# Designing a minibinder against ribosomal protein bL21

The target was bL21, a protein of the large ribosomal subunit, from *Phytoplasma australiense*. The binding site combined a group of strands with adjoining loops, and the binder was a helical protein of 87 residues.

Target sequence: MFAIIRTGGKQLRVSEGQEIFVEKLPINPEQNYEFKEVLAVYGEKSILGQPYVEGAKVQAQVIKNDRAKKIIVFKYKRRKKYRCKQGHRQAYTKLLITKIIA

Starting binder: GEEERRKYSEEELKIMMENFIFMLEYAVEEGIITKEEFEKIRDIFEKNYKKMFKNEEYNEIVKSLRDGKMTLTEALRAFIEFVKRYQ

The two are predicted to dock like this:
Amino acid sequence: MFAIIRTGGKQLRVSEGQEIFVEKLPINPEQNYEFKEVLAVYGEKSILGQPYVEGAKVQAQVIKNDRAKKIIVFKYKRRKKYRCKQGHRQAYTKLLITKIIA
Amino acid sequence: GEEERRKYSEEELKIMMENFIFMLEYAVEEGIITKEEFEKIRDIFEKNYKKMFKNEEYNEIVKSLRDGKMTLTEALRAFIEFVKRYQ
């Protein structure tokens, strides 16, 4: 059984026990979080939302808030200073999917 | 305005369209269709999705999936054939 959720304007496929990464949420580590924008649930019984599956929820536990690893591909600016290579690190929230309720 | 438009707002229809395309991507990952087929089906669907979501054949596939009469794979194939014939 898996669900499709919408978060941060994107669709994610999730299963119970899966760890996922989403755009940073304003919640603290070890808190529970609930995704209510469930687009579909697929399993023994499958339900496609119009656009959301009414009453469906995906529960998760926040593991951490962090940033993606920095990848520096350019050694040092040898040109103009506005051509600076900043370490780009996207803020994200890591969650453990605990329960799909449909 | 149309009562059918109030049932599905433009934003709701867009979210439904995006979800359908996401499921076509899943179909590619599972080997149900090729990437080339996906691109063709996506192009047809993006132009016609508002009418397709209202079509009786589309909604019969949705019902068959809900009722357990089709597996996910069977439903995806049926949706794909529906989109191909819509031209």

All structures and changes in binding were computed, not measured in the laboratory. Each step mutated the running best, initially the starting binder, and was compared with it. Mutated residues always belonged to the binder, and their contact partners to the target.

## Step 1

Phenylalanine 22, which lay against target Ile4, Gln11, Leu12 and Arg13, was mutated to leucine, and the noncontacting alanine 75 to methionine. For predicted binding, the pair was harmful. Leu22 kept only Ile4 and Gln11, and Met75 merely grazed Tyr42. Leucine probably covered too little of the strand surface.

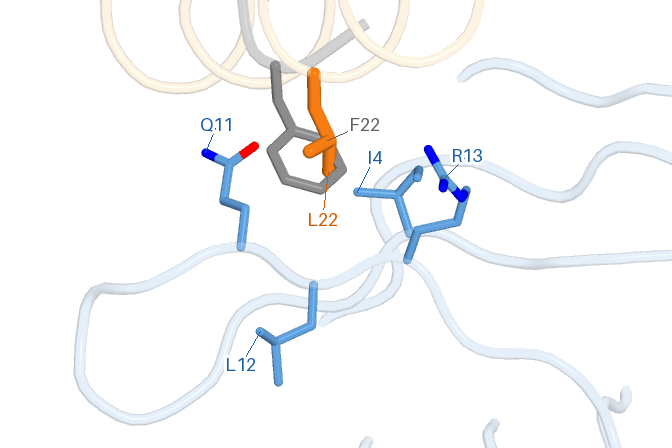
Phenylalanine 22 (gray) to leucine (orange), with target Ile4, Gln11, Leu12 and Arg13 (blue). Here and below, any dashes link polar atoms that lie close in one sampled model; only those that persist from model to model count as bonds in the text.

## Step 2

Four mutations came together: tyrosine 8 to asparagine, tyrosine 26 to isoleucine, arginine 66 to asparagine and leucine 72 to isoleucine. Tyr8 had touched target Gln50, Tyr26 Phe2 and Arg13, and Leu72 Phe2 and Tyr42, while Arg66 grazed Lys45 and Ser46.

Per the model, the set probably enhanced recognition, and it became the running best. Asn8 and Asn66 hydrogen-bonded to the backbone of Gln50 and Leu48 respectively, and Asn66 also met Ile47. Ile26 kept Arg13, Ile72 kept Tyr42, and binder Glu30 gained a salt bridge to Arg13. The short amides may have secured the target loop, although no mutation was isolated.

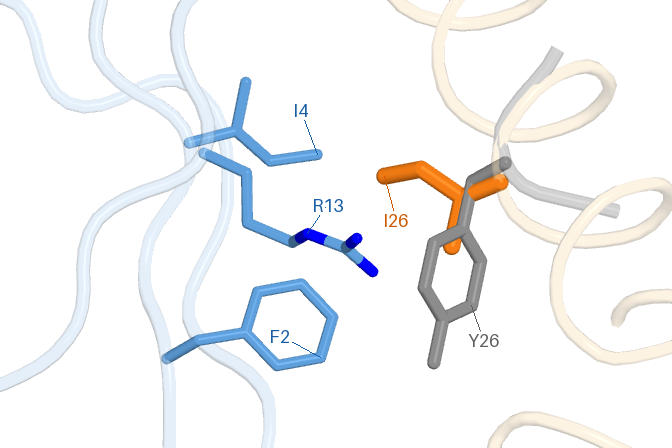
Tyrosine 26 to isoleucine, with target Phe2, Ile4 and Arg13.

## Step 3

Glutamate 18, which brushed target Gln11, was mutated to leucine, and isoleucine 26, resting on Arg13, to asparagine. The variant was expected to bind less tightly than the running best. Leu18 remained peripheral, Asn26 scarcely reached Arg13, and binder Glu29 lost its salt bridge there. A small amide may have suited arginine's hydrocarbon stem poorly.

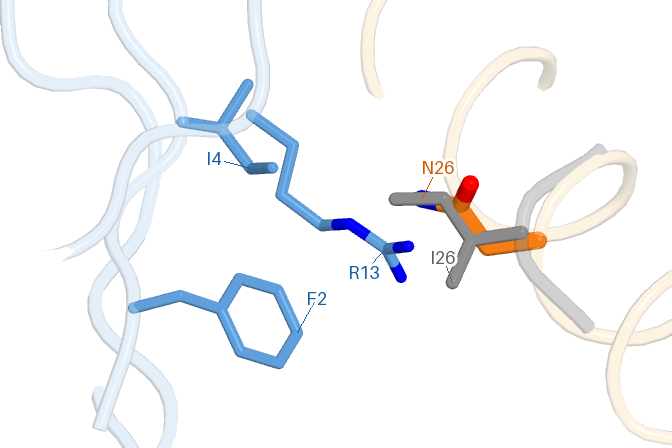
Isoleucine 26 to asparagine, with target Phe2, Ile4 and Arg13.

## Step 4

Glutamate 12, against target Pro51, was mutated to histidine, and phenylalanine 22, on the strands, to leucine. The modelled variant associated less readily. His12 retained Pro51, but Leu22 touched only Ile4, again suggesting that the ring mattered.

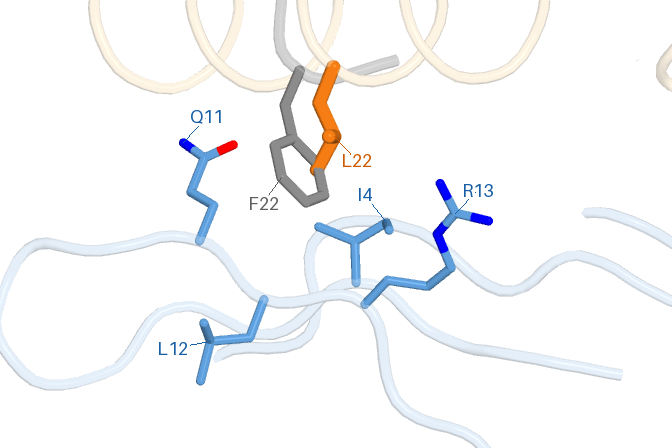
Phenylalanine 22 to leucine, with target Ile4, Gln11, Leu12 and Arg13.

## Step 5

The mutations were phenylalanine 22 to leucine, leucine 65 to methionine, asparagine 66 to tyrosine and isoleucine 72 to valine. The old residues had engaged, respectively, the target strands, Ser46, Ile47 with Leu48, and Tyr42. The set greatly destabilized the predicted complex. No reliable binding arrangement emerged, so contacts could not explain the loss.

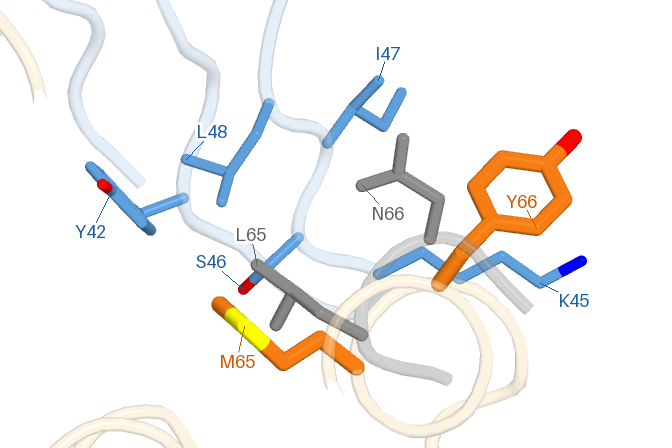
Asparagine 66 to tyrosine and leucine 65 to methionine, with target Tyr42 and Lys45 through Leu48.

## Step 6

This step mutated asparagine 8 to aspartate, isoleucine 26 to proline, glutamate 30 to leucine and isoleucine 72 to valine. Asn8 had bonded to target Gln50, Ile26 and Glu30 had engaged Arg13, and Ile72 Tyr42. For predicted binding, the combination was very harmful. Pro26 and Val72 kept their partners, but Asp8 and Leu30 disengaged, and both salt bridges to Arg13 vanished. Proline may also have distorted the first helix.

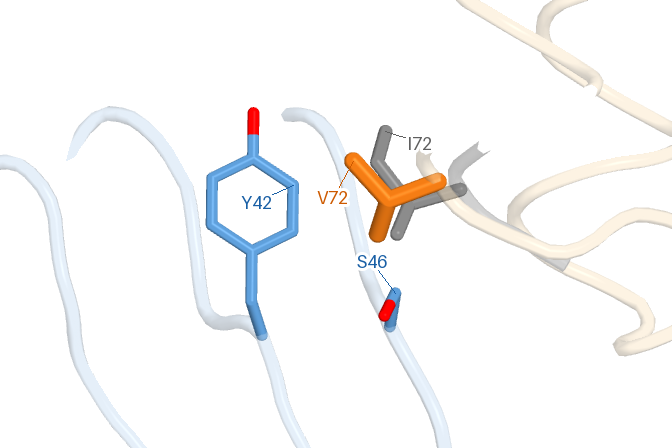
Isoleucine 72 to valine, with target Tyr42 and Ser46.

## Step 7

Isoleucine 72, against target Tyr42, was mutated to leucine, and the noncontacting leucine 76 to glutamate. Per the model, the pair probably left recognition intact, and the running best was retained. Leu72 still met Tyr42 and Glu76 stayed clear of the target, so either isomer apparently served at position 72.

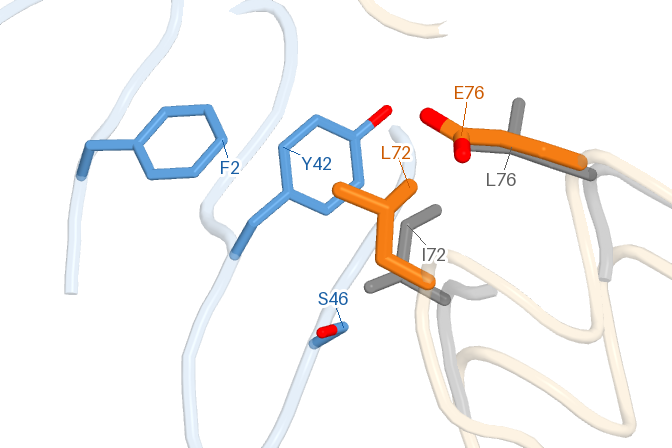
Isoleucine 72 to leucine and leucine 76 to glutamate, with target Phe2, Tyr42 and Ser46.

## Step 8

The mutations were asparagine 8 to arginine, isoleucine 15 to methionine, asparagine 19 to serine and asparagine 66 to tyrosine. Ile15 had touched target Arg6 and Pro51, Asn19 Leu39, and the other asparagines the loop backbone. The variant was expected to bind far less tightly. Met15 added Tyr52, Ser19 kept Leu39 and Arg8 bonded to Gln50. Tyr66 kept Ile47 but lost the hydrogen bond to Leu48, one plausible cause.

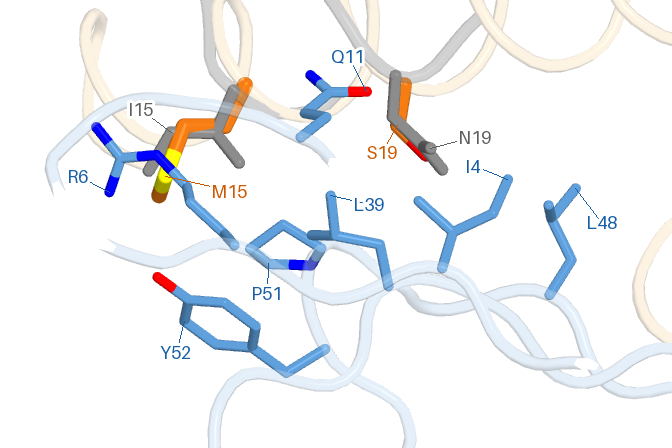
Isoleucine 15 to methionine and asparagine 19 to serine, with target residues including Arg6, Leu39, Pro51 and Tyr52.

## Step 9

This step mutated glutamate 12 to aspartate, glutamate 30 to lysine, leucine 65 to lysine and isoleucine 72 to valine. Their respective target partners had been Pro51, Arg13, Ser46 and Tyr42. The modelled variant associated much less readily. Asp12 and Val72 held their contacts, but Lys65 only skimmed Ser46. Lys30 lost the salt bridge, consistent with placing a positive charge near arginine.

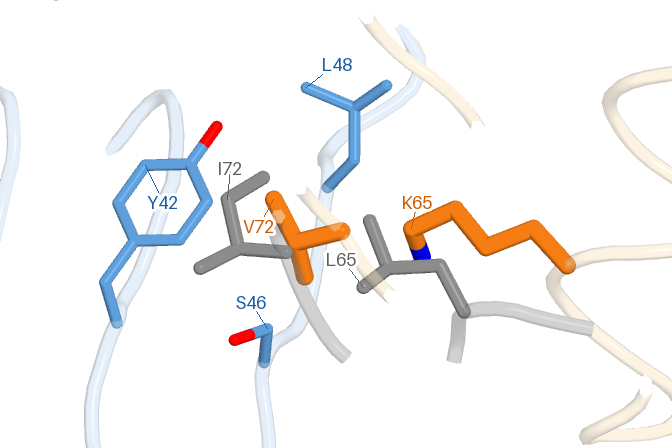
Leucine 65 to lysine and isoleucine 72 to valine, with target Tyr42, Ser46 and Leu48.

## Step 10

The mutations were asparagine 19 to glutamine, phenylalanine 22 to leucine, isoleucine 26 to phenylalanine and isoleucine 72 to leucine. These positions had touched target Leu39, the strands, Arg13 and Tyr42, respectively. The set strongly destabilized the predicted complex. Gln19 gained hydrogen bonds and Leu72 kept Tyr42, but Leu22 retained only Gln11 and Phe26 shifted to Phe2. Reduced packing around Arg13 may have outweighed the new bonds.

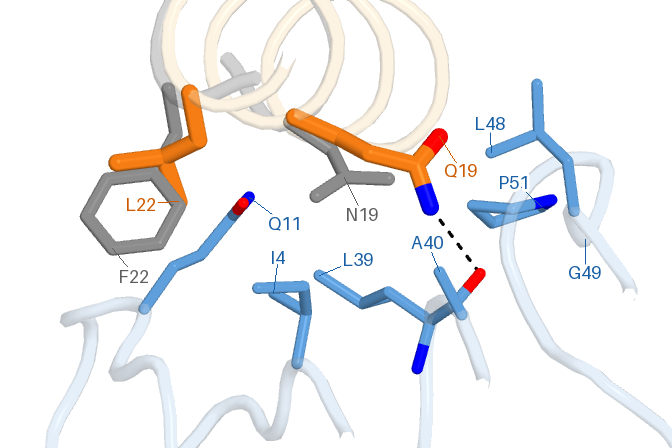
Asparagine 19 to glutamine and phenylalanine 22 to leucine, with target residues including Ile4, Gln11, Leu39 and Leu48.

## Step 11

Glutamate 18 was mutated to arginine and tyrosine 58 to isoleucine; they had only brushed target Gln11 and Leu48, respectively. For predicted binding, the pair was very harmful. Arg18 stayed marginal, Ile58 disengaged, and binder Asn8 lost its hydrogen bond. These modest changes did not readily explain so large a loss, though repulsion from target Arg6 was possible.

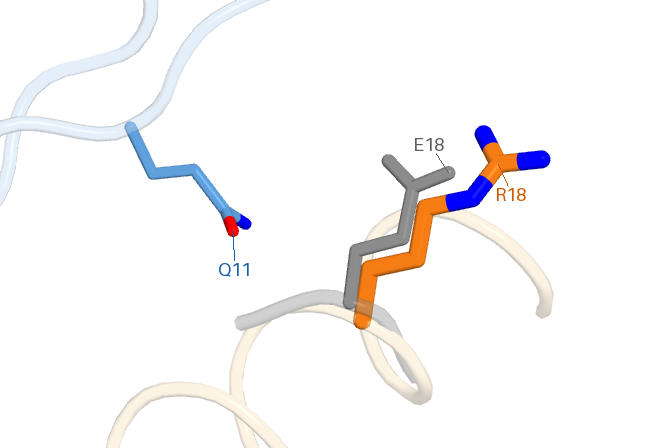
Glutamate 18 to arginine, with target Gln11.

## Step 12

Phenylalanine 22, on the target strands, was mutated to methionine, and methionine 23, against Leu48, to isoleucine. Per the model, the pair probably impaired recognition. Ile23 moved to Tyr42, while Met22 lost Leu12 and Arg13. Like leucine, methionine seemed unable to replace the broad ring.

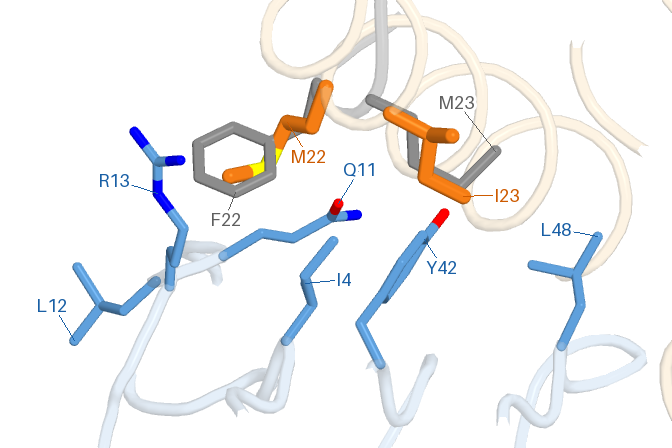
Phenylalanine 22 to methionine and methionine 23 to isoleucine, with target Ile4, Gln11 through Arg13, Tyr42 and Leu48.

## Step 13

Isoleucine 15, against target Arg6 and Pro51, was mutated to tyrosine, as was phenylalanine 22 on the strands. The variant was expected to bind far less tightly. Tyr15 traded Pro51 for Tyr52. Tyr22 bonded to the Gln11 backbone but lost Leu12 and Arg13, suggesting that aromaticity alone was insufficient.

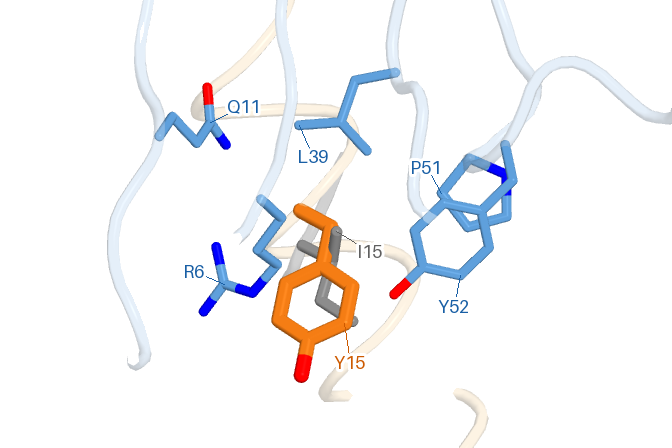
Isoleucine 15 to tyrosine, with target Arg6, Gln11, Leu39, Pro51 and Tyr52.

## Step 14

The mutations were isoleucine 15 to leucine, methionine 23 to isoleucine, isoleucine 26 to leucine and glutamate 30 to leucine. Ile15 had touched target Arg6 and Pro51, Met23 Leu48, and the other two Arg13. The modelled variant associated much less readily. Leu15 added Leu39 and Tyr52, Ile23 moved to Ile4, Leu26 moved to Tyr42, and Leu30 disengaged. The extra packing apparently could not offset the losses at Arg13 and Leu48.

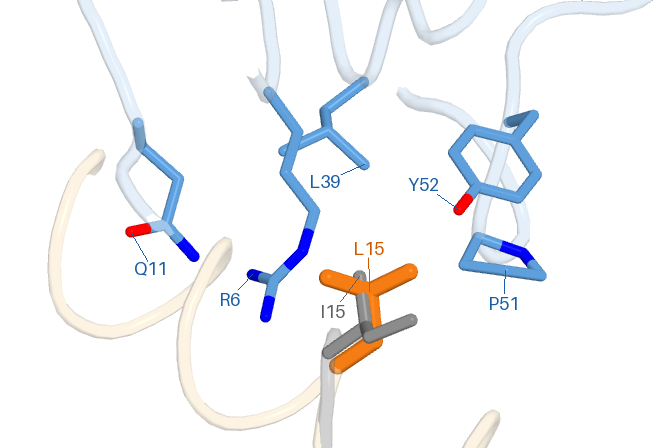
Isoleucine 15 to leucine, with target Arg6, Gln11, Leu39, Pro51 and Tyr52.

## Step 15

Glutamate 18, which brushed target Gln11, was mutated to aspartate, and leucine 65, against Ser46, to isoleucine. The pair stabilized the predicted complex and became the running best. Asp18 stayed peripheral, whereas Ile65 spanned Ser46, Ile47 and Leu48. Binder Met23 and Ile26 also reached Ile4, and Ile26 reached Phe2. Isoleucine's branching may have fitted the loop better, although it was not tested alone.

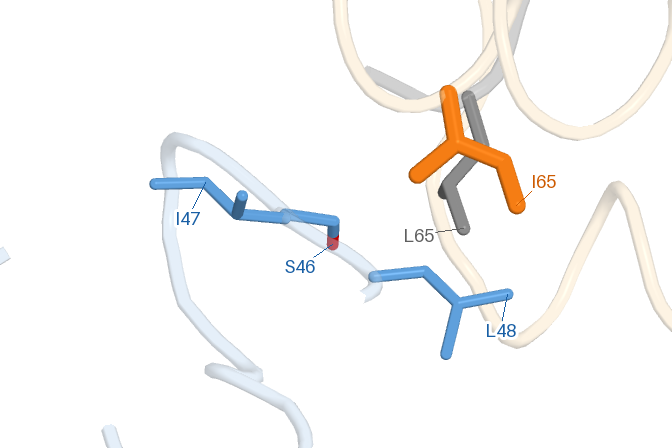
Leucine 65 to isoleucine, with target Ser46, Ile47 and Leu48.

## Step 16

This step mutated glutamate 12 to glutamine, methionine 16 to arginine, isoleucine 65 to leucine and isoleucine 72 to leucine. Glu12 had touched target Pro51, Met16 Gln50 and Pro51, Ile65 Ser46 through Leu48, and Ile72 Tyr42 and Ser46. For predicted binding, the set was very harmful. Gln12 and Arg16 kept their partners, and Arg16 added a hydrogen bond to Gln50. However, Leu65 retained only Ser46 and Leu72 only Tyr42, so a looser hold on the loop probably contributed.

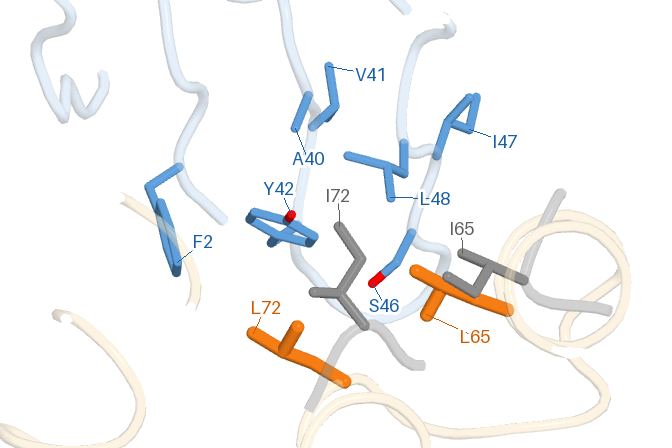
Isoleucine 72 to leucine and isoleucine 65 to leucine, with target residues including Tyr42, Ser46, Ile47 and Leu48.

## What the target favored

The best design carried the mutations of steps 2 and 15. It was predicted to bind better than the starting binder, through a confidently modelled interface.

Final binder: GEEERRKNSEEELKIMMDNFIFMLEIAVEEGIITKEEFEKIRDIFEKNYKKMFKNEEYNEIVKSINDGKMTITEALRAFIEFVKRYQ

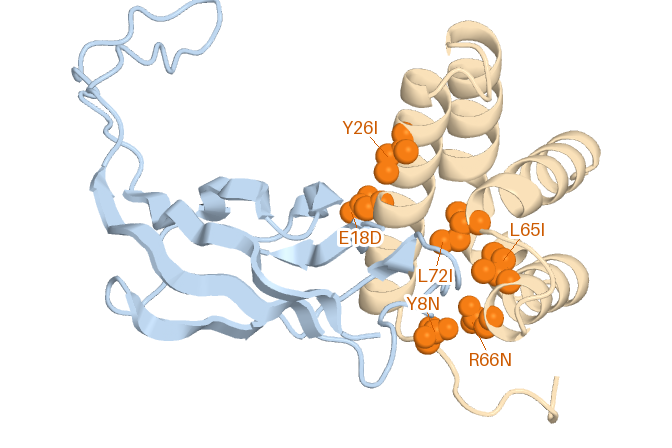
The final complex, with the target pale blue, the binder pale orange and mutated side chains as orange spheres.

On the target strands, the predictions favored phenylalanine at binder position 22, flanked by hydrophobic Met23 and Ile26 over target Ile4 and Phe2, with glutamates at 29 and 30 pairing with target Arg13. Along the loop, they favored asparagines at 8 and 66 for backbone hydrogen bonds and isoleucines at 65 and 72 for packing. Binder Ile15 and Met16 covered target Pro51, and binder Asn19 met Leu39.

Because mutations always came in groups, individual preferences remained inferences. The predictions argued against replacing Phe22, removing the negative charge at 18 or 30, or placing tyrosine at 66 or valine at 72.